The target is a metallophosphoesterase family protein from Eubacteriales, possibly a single domain of it, and the binder is a nanobody.

Target sequence: MKIGIISDTHNLLREEVIHNLKGCDLIIHAGDICNNDILERLKNIAKTVAVKGNNDKGDLEAILKEDEIIEIEGKRIYIVHERNNISINLEEVDIVIYGHSHKYNLE

Starting nanobody: QVQLQESGGGLVQAGGSLRLSCAASGNISFVLSYGWYRQAPGKERELVAGITFNGRTNYADSVKGRFTISRDNAKNTVYLQMNSLKPEDTAVYYCAVASSVRFSTPPERLYWGQGTQVTVSS

Predicted complex (target, then binder):
């Protein structure tokens, strides 16, 4: 399974990002999408799981949670925009994905 | 804020067919799998069929070859086609969604529909 991880698009989805996401089975957006059109473009590329960032307002705020926990291939993945907003016991998850720091970690 | 609406249950004679539908709405971006479960009186709820976001299916042995799970991604709807129904298929059937591709327990973040009764008479 190929997973694309992005964050902090802030109303701009660059063509090189779109190119790198092609072929993914799943996209994870770790927040600050800022534009529903960007979210819809990502959904047209692959299944997209997204969390709310600091700048996600309006329609996005109504449909996004501040964090998510998912399981894929036996790994529990916790997704949150900012490190300081962690609301769970990290010993219970295998991978943590942060958005605000521009880090893309798979542990 | 996930809403699951099941439909398609009812009374049918043994050997007959029914098609269940489950429409998902609300905050469903977390959903990686849909499942149909059933619970007969006095029994534990059991997985009948499941389908992942990338199309993998899983069936209980008791329904293999008779039931088919499918999805309409555009409508966020999952279906269970039930053929060659038997009295032991009588149960309340529940739609469920989860943030996991795993169908075994415990599934991550699991939501249930209200259920739809299926009654198979002999």
């Amino acid at each position: 399974m190929k997973i694309g991880i992005i964050s902090d698009t802030h109303n701009l989805l660059r063509e090189e990002v779109i190119h790198n996401l092609k072929g993914c089975d799943l996209i994870i957006h770790a927040g600050d999408i800022c534009n529903n059109d960007i979210l819809e473009r990502l959904k047209n590329i692959a299944k997209t799981v997204a969390v709310k960032g600091n700048n996600d307002k309006g329609d996005l705020e109504a449909i996004l949670k501040e964090d998510e926990i998912i399981e894929i291939e036996g790994k529990r993945i916790y997704i949150v925009h900012e490190r300081n907003n962690i609301s769970i016991n990290l010993e219970e998850v295998d991978i943590v994905i942060y958005g605000h720091s521009h880090k893309y970690n798979l542990e | 804020q996930v809403q699951l609406q099941e439909s398609g249950g009812g009374l049918v004679q043994a050997g007959g067919s029914l098609r269940l539908s489950c429409a998902a709405s609300g905050n469903i971006s977390f959903v990686l799998s849909y499942g149909w479960y059933r619970q007969a009186p006095g029994k534990e709820r059991e997985l009948v069929a499941g389908i992942t976001f990338n199309g993998r299916t899983n069936y209980a042995d008791s329904v293999k070859g008779r039931f088919t799970i499918s999805r309409d991604n555009a409508k966020n709807t999952v279906y269970l086609q039930m053929n060659s129904l038997k009295p032991e298929d009588t149960a309340v059937y529940y739609c469920a969604v989860a943030s996991s591709v795993r169908f075994s327990t415990p599934p991550e973040r699991l939501y249930w529909g209200q259920g739809t009764q299926v009654t198979v008479s002999s």

The site centres on the target's strand from Glu68 to Ile72 and takes in Met1, Leu26, Lys47 to Ala50, Ala62 to Lys65, and Arg76. Numbering is sequential along each chain, not an antibody scheme. Every structure and every verdict on binding here is computed, not measured.

Each candidate swaps nanobody residues in the working design, the best so far, and is compared with it. The contact partners named belong to the target.

## Candidate 1

Problem: Arg109 in CDR3 forms a salt bridge with Glu68 but lies against the like-charged Lys65. What does Arg109Leu do?

Solution: It is predicted to bind worse, with no reliable pose. Losing the salt bridge probably costs more than relieving the repulsion gains.

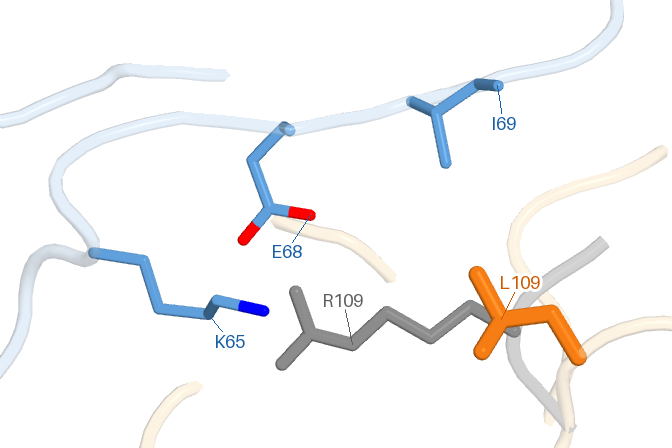
Arg109Leu overlaid on the earlier pose near Lys65 and Glu68, with the old side chain gray, the new one orange and target residues blue. Dashes in these pictures mark polar contacts in a single prediction; the text goes by what most predictions agree on, which may be fewer bonds.

## Candidate 2

Problem: In CDR1, Ser29's backbone bonds to Lys47 and Phe30 grazes Glu68, while Ser99 in CDR3 lies along Ile69 to Glu71. How does Ser29Gln/Phe30His/Ser99His fare?

Solution: The modelled interaction gets weaker, and the pose is uncertain. Larger side chains at 29 and 99 may crowd the backbone bonds.

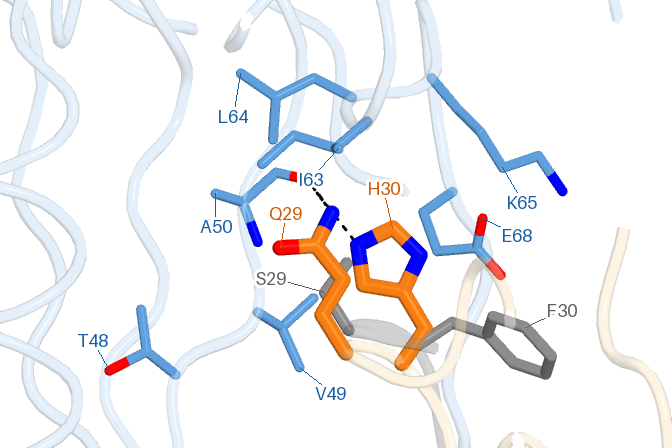
Ser29Gln/Phe30His near the target's Val49, Ala50 and Glu68.

## Candidate 3

Problem: Ser100 hydrogen-bonds to Glu71. What follows from Ser100Gly?

Solution: Predicted affinity holds about level, so the working design stays. Glycine hardly reaches Glu71 and the nanobody's Glu108 loses Arg76, but its Arg109 gains a salt bridge with Glu92, perhaps compensating.

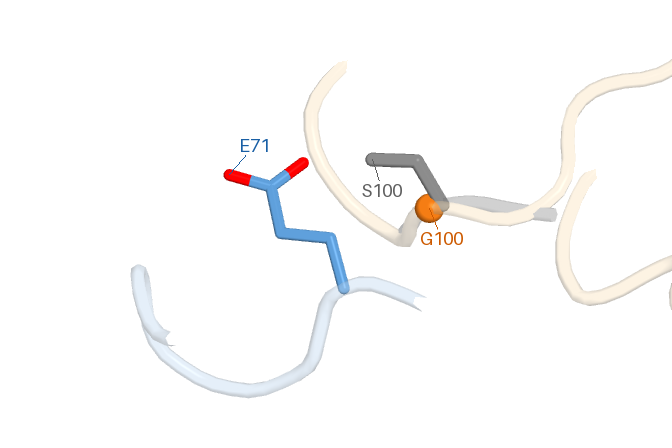
Ser100Gly beside the target's Glu71.

## Candidate 4

Problem: Leu32 rests against Lys47 and Ile70, and Glu108 forms a salt bridge with Arg76. What about Leu32Ile/Glu108Arg?

Solution: The pair is predicted to destabilize the complex greatly, leaving no dependable pose. Arginine facing Arg76 plausibly repels it, though isoleucine's different branching may also spoil the fit.

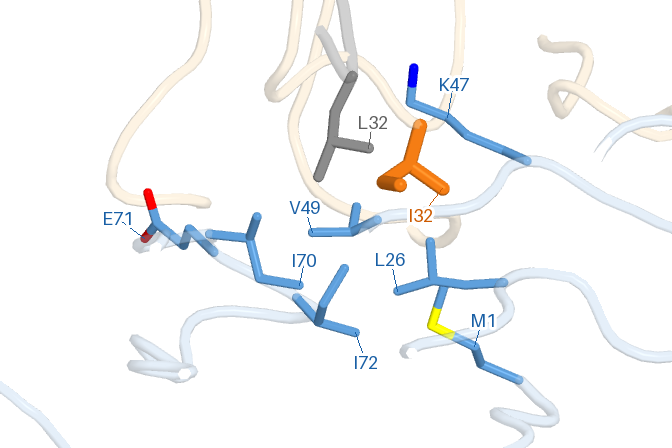
Leu32Ile near the target's Leu26, Lys47 and Ile70.

## Candidate 5

Problem: Ser29 bonds to Lys47 through its backbone. Ser99 bonds to the backbones of Ile69 and Glu71 and touches Ile70. How does Ser29Thr/Ser99Asn compare?

Solution: It is a better predicted binder and becomes the working design. Asn99 keeps serine's contacts, while Thr29 adds packing on Val49 and a bond to Ala50's backbone. Threonine's extra methyl likely helps, although neither swap is tested alone.

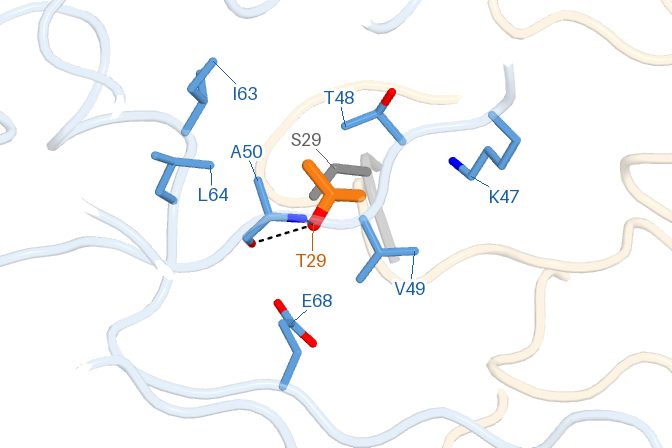
Ser29Thr near the target's Lys47, Val49 and Ala50.

## Candidate 6

Problem: Arg102 now forms a salt bridge with Glu71. What happens with Arg102Ser?

Solution: Predicted affinity rises, and the swap is kept. Ser102 has no lasting contact with the target, so the contacts do not explain the gain.

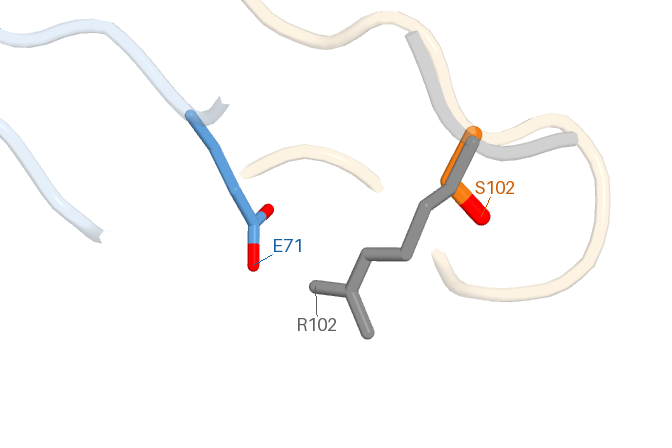
Arg102Ser beside the target's Glu71.

## Candidate 7

Problem: Tyr34, Thr105 and Pro107 make no consistent contact with the target. What does Tyr34Met/Thr105Ser/Pro107Asn do?

Solution: It is predicted to bind far worse, and no pose is trustworthy. No direct contact explains this; the swaps may disturb how the nanobody supports its loops.

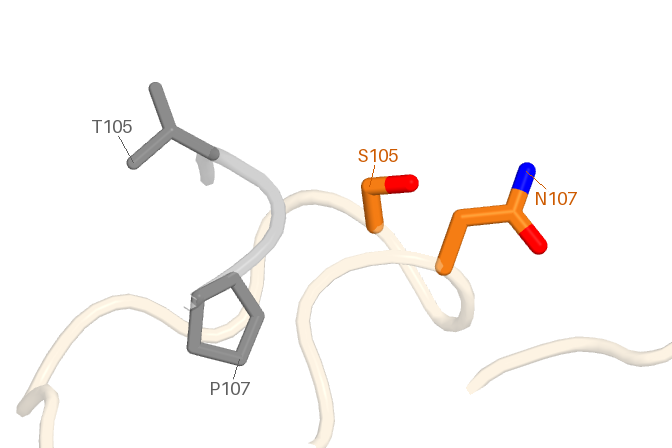
Thr105Ser/Pro107Asn overlaid on the earlier pose, with no target residue near enough to draw.

## Candidate 8

Problem: Thr105 and Pro107 stand clear of the target, while Glu108 pairs with Arg76. How does Thr105Ser/Pro107Asn/Glu108Ala fare?

Solution: The modelled interaction gets stronger, and all three swaps carry forward. Ser105 and Asn107 both hydrogen-bond to Glu71, and Asn107 touches Arg76, apparently outweighing the lost salt bridge. Candidate 7 shares two of these swaps, so its drop points to Tyr34Met, or to those two needing Glu108Ala.

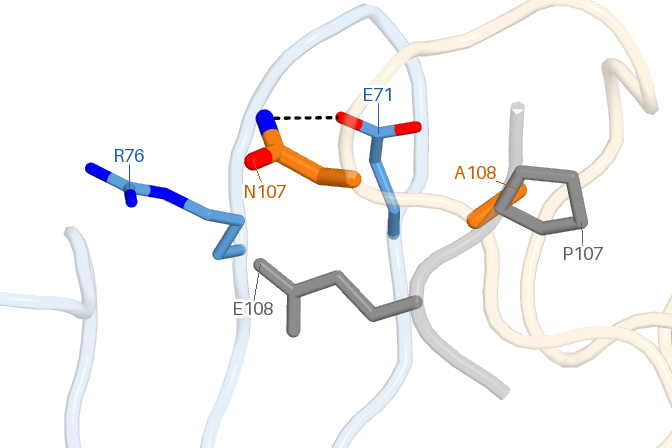
Pro107Asn/Glu108Ala near the target's Glu71 and Arg76, with the old binder overlaid on the new pose.

## Candidate 9

Problem: Phe30 lies against Glu68, Val101 now only brushes Glu71, and Phe103 has no stable contact. What about Phe30Gln/Val101Asp/Phe103Ile?

Solution: The set is predicted to stabilize the complex and joins the working design. Gln30 still touches Glu68, and Ile103 stays clear. Asp101 pairs backbones with Glu71, meets Ile72 and bonds to Glu73's backbone. A firmer hold on this strand is a likely reason, though no swap is isolated.

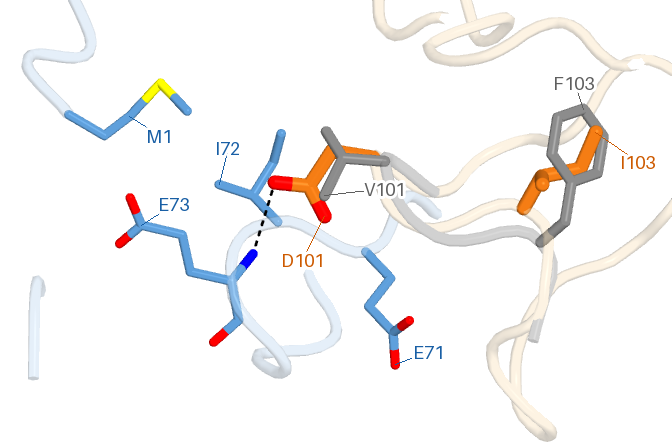
Val101Asp/Phe103Ile near the target's Glu71, Ile72 and Glu73.

## Candidate 10

Problem: Thr29 engages Lys47, Val49 and Ala50, and Asp101 runs along Glu71 to Glu73. What follows from Thr29Pro/Asp101Thr?

Solution: Predicted affinity falls steeply, with no convincing pose. Proline lacks both a backbone NH and threonine's hydroxyl, and Thr101 may miss aspartate's bond to Glu73.

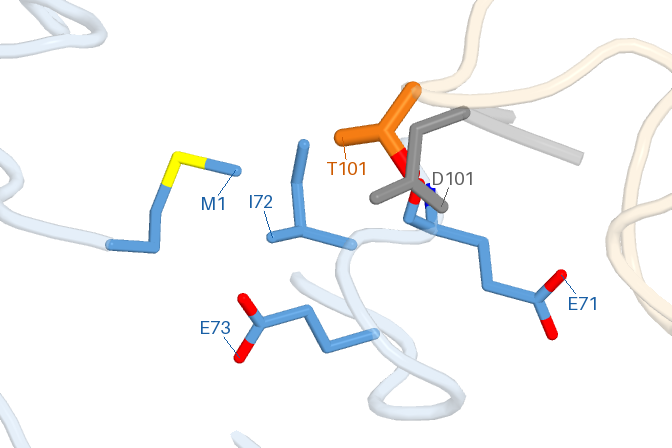
Asp101Thr overlaid on the earlier pose near the target's Glu71 to Glu73.

## Candidate 11

Problem: Leu32 contacts Lys47, Ile70 and Ile72, while Phe53 in CDR2 covers Met1, Leu26, Lys47 and Ile72. Ser100 bonds to Glu71. How does Leu32Met/Phe53Arg/Ser100Glu compare?

Solution: It is a much poorer predicted binder, without a settled pose. Arg53 would bring positive charge to a largely hydrophobic patch beside Lys47, and Glu100 would face Glu71; either could be responsible.

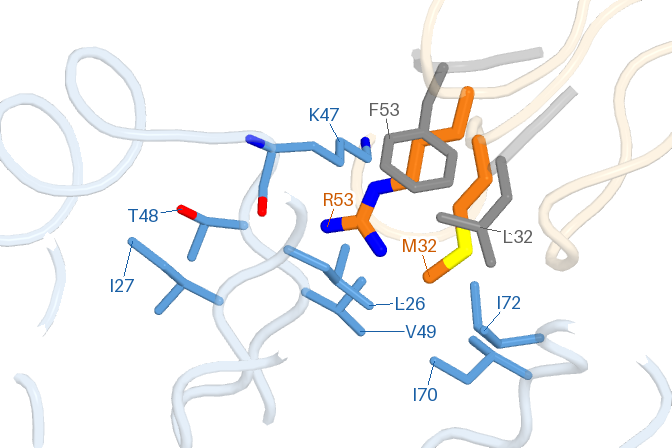
Leu32Met/Phe53Arg overlaid on the earlier pose near the target's Leu26, Lys47 and Ile72.

## Candidate 12

Problem: Thr29 holds Lys47, Val49 and Ala50, Asn99 follows Ile69 to Glu71, and Asn107 spans Glu71 and Arg76. What does Thr29Ser/Asn99Asp/Asn107Gln do?

Solution: The modelled interaction gets much weaker. Ser29 loses Val49 and Ala50, Asp99 loses Ile69 and Ile70, and Gln107 loses Glu71. Small changes evidently matter: aspartate, for instance, lacks the side-chain donor that asparagine can offer a backbone carbonyl.

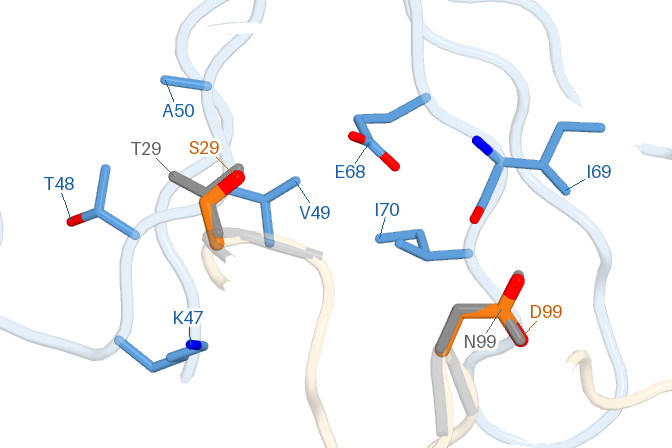
Thr29Ser/Asn99Asp near the target's Val49, Ala50, Ile69 and Ile70.

## Candidate 13

Problem: Asn99 and Asp101 line the strand from Ile69 to Glu73, and Asn107 meets Glu71 and Arg76. What about Asn99Gln/Asp101Phe/Asn107Arg?

Solution: It is predicted to bind much worse. Gln99 keeps the old contacts, but Phe101 trades Ile72 and Glu73 for Met1. Arg107 gains contacts, including a salt bridge with Asp94, yet drops the Glu71 bond and sits near the like-charged Arg76. The nanobody's Thr29 also leaves Val49. These costs seem to outweigh the additions.

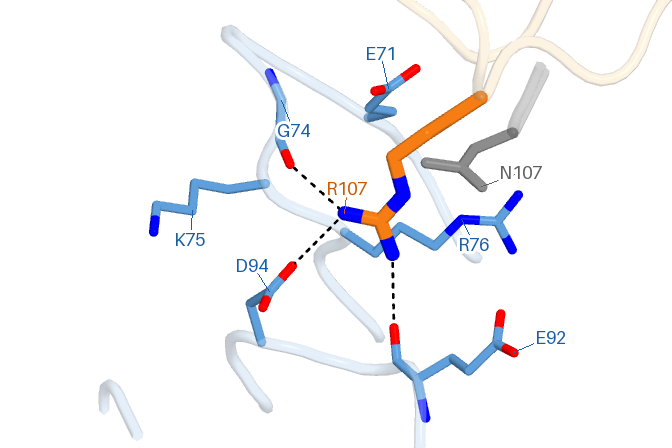
Asn107Arg near the target's Glu71, Arg76 and Asp94.

## Candidate 14

Problem: Asn27 in CDR1 bonds to the backbones of Ala62 and Ile63 and touches Lys65. Phe53 covers Met1, Leu26, Lys47 and Ile72. How does Asn27Arg/Phe53Leu fare?

Solution: The pair is predicted to destabilize the complex severely, and its placement is uncertain. Arginine may repel Lys65, while leucine probably covers less than the aromatic ring.

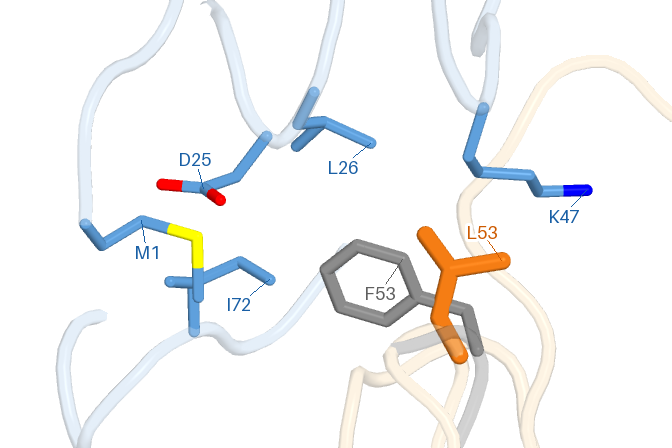
Phe53Leu overlaid on the earlier pose near the target's Met1, Leu26 and Ile72.

## Candidate 15

Problem: Gln30 touches Glu68, Asn54 skims Met1, and Asp101 holds Glu71 to Glu73. What happens with Gln30Asn/Asn54Thr/Asp101Tyr?

Solution: Predicted affinity falls sharply. Asn30 gains bonds to Ala50 and Glu68, Thr54 stands clear, and Tyr101 reaches Met1 but loses Glu73. The nanobody's Asn27 also lets go of Ala62, Ile63 and Lys65, suggesting that CDR1 shifts at a cost.

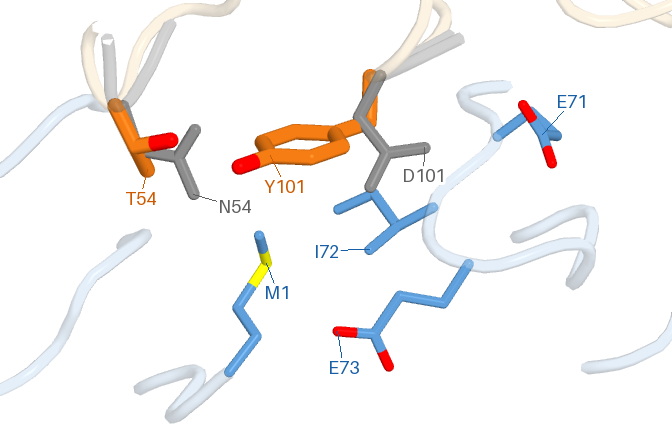
Asn54Thr/Asp101Tyr near the target's Met1, Ile72 and Glu73.

## Candidate 16

Problem: Asn27 engages Ala62, Ile63 and Lys65, and Leu32 sits against Lys47, Ile70 and Ile72. How does Asn27Tyr/Leu32Phe compare?

Solution: It is a poorer predicted binder. Phe32 adds Leu26 and Val49, but Tyr27 exchanges its bonds to the target's backbone for one to Glu68, and the nanobody's Thr29 loses Ala50. The added bulk may displace CDR1.

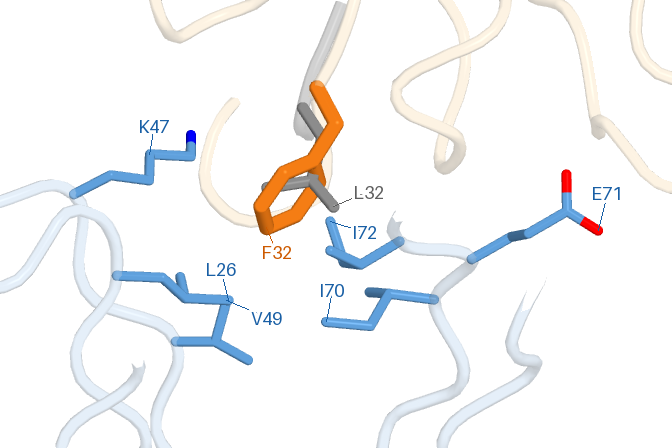
Leu32Phe near the target's Leu26, Val49, Ile70 and Ile72.

## Candidate 17

Problem: Thr29 fits against Lys47, Val49 and Ala50, while Ser100 and Asn107 both bond to Glu71. What does Thr29Trp/Ser100Arg/Asn107Asp do?

Solution: The modelled interaction gets far weaker, with no credible pose. Tryptophan is probably too large here, and Asp107 would set a negative charge against Glu71. Arg100's share is unknown.

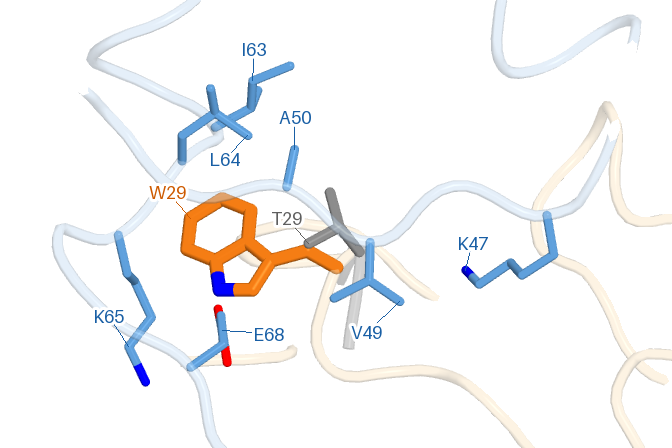
Thr29Trp overlaid on the earlier pose near the target's Lys47, Val49 and Ala50.

## What the target wants

The best design is candidate 9, a far better predicted binder than the start, with a confidently modelled interface. It carries Ser29Thr/Phe30Gln/Ser99Asn/Val101Asp/Arg102Ser/Phe103Ile/Thr105Ser/Pro107Asn/Glu108Ala.

Final nanobody: QVQLQESGGGLVQAGGSLRLSCAASGNITQVLSYGWYRQAPGKERELVAGITFNGRTNYADSVKGRFTISRDNAKNTVYLQMNSLKPEDTAVYYCAVANSDSISSPNARLYWGQGTQVTVSS

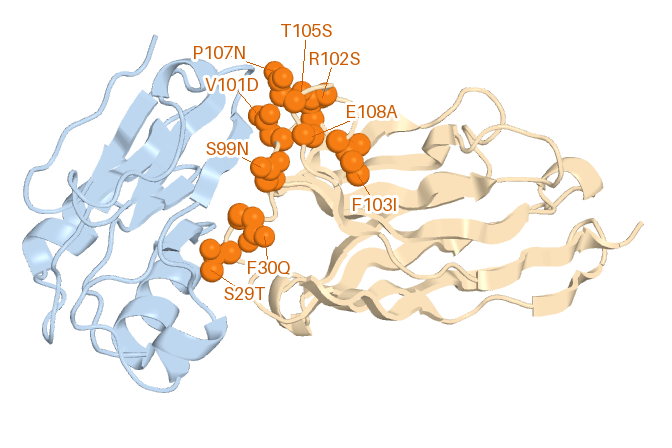
The final complex, with the target pale blue, the nanobody pale orange and the changed side chains as orange spheres.

The predictions favor compact polar residues that bond to the target's backbone: Asn27 at Ala62 and Ile63, Thr29 at Lys47 and Ala50, and Asn99 and Asp101 along Ile69 to Glu73. The nanobody's Val31 adds a backbone bond to Lys47. Around the target's Glu71 they favor small neutral donors, Ser105 and Asn107, while position 100 tolerates serine or glycine and position 102 does better with serine than arginine.

They also favor keeping Leu32 and Phe53 over the hydrophobic patch formed by the target's Met1, Leu26, Ile70 and Ile72, along with the nanobody's Arg109 and probably Tyr34. They disfavor bulky residues at 27, 29 and 101, proline at 29, and like charges facing the target's Glu71 or Arg76, although these warnings rest on combined swaps.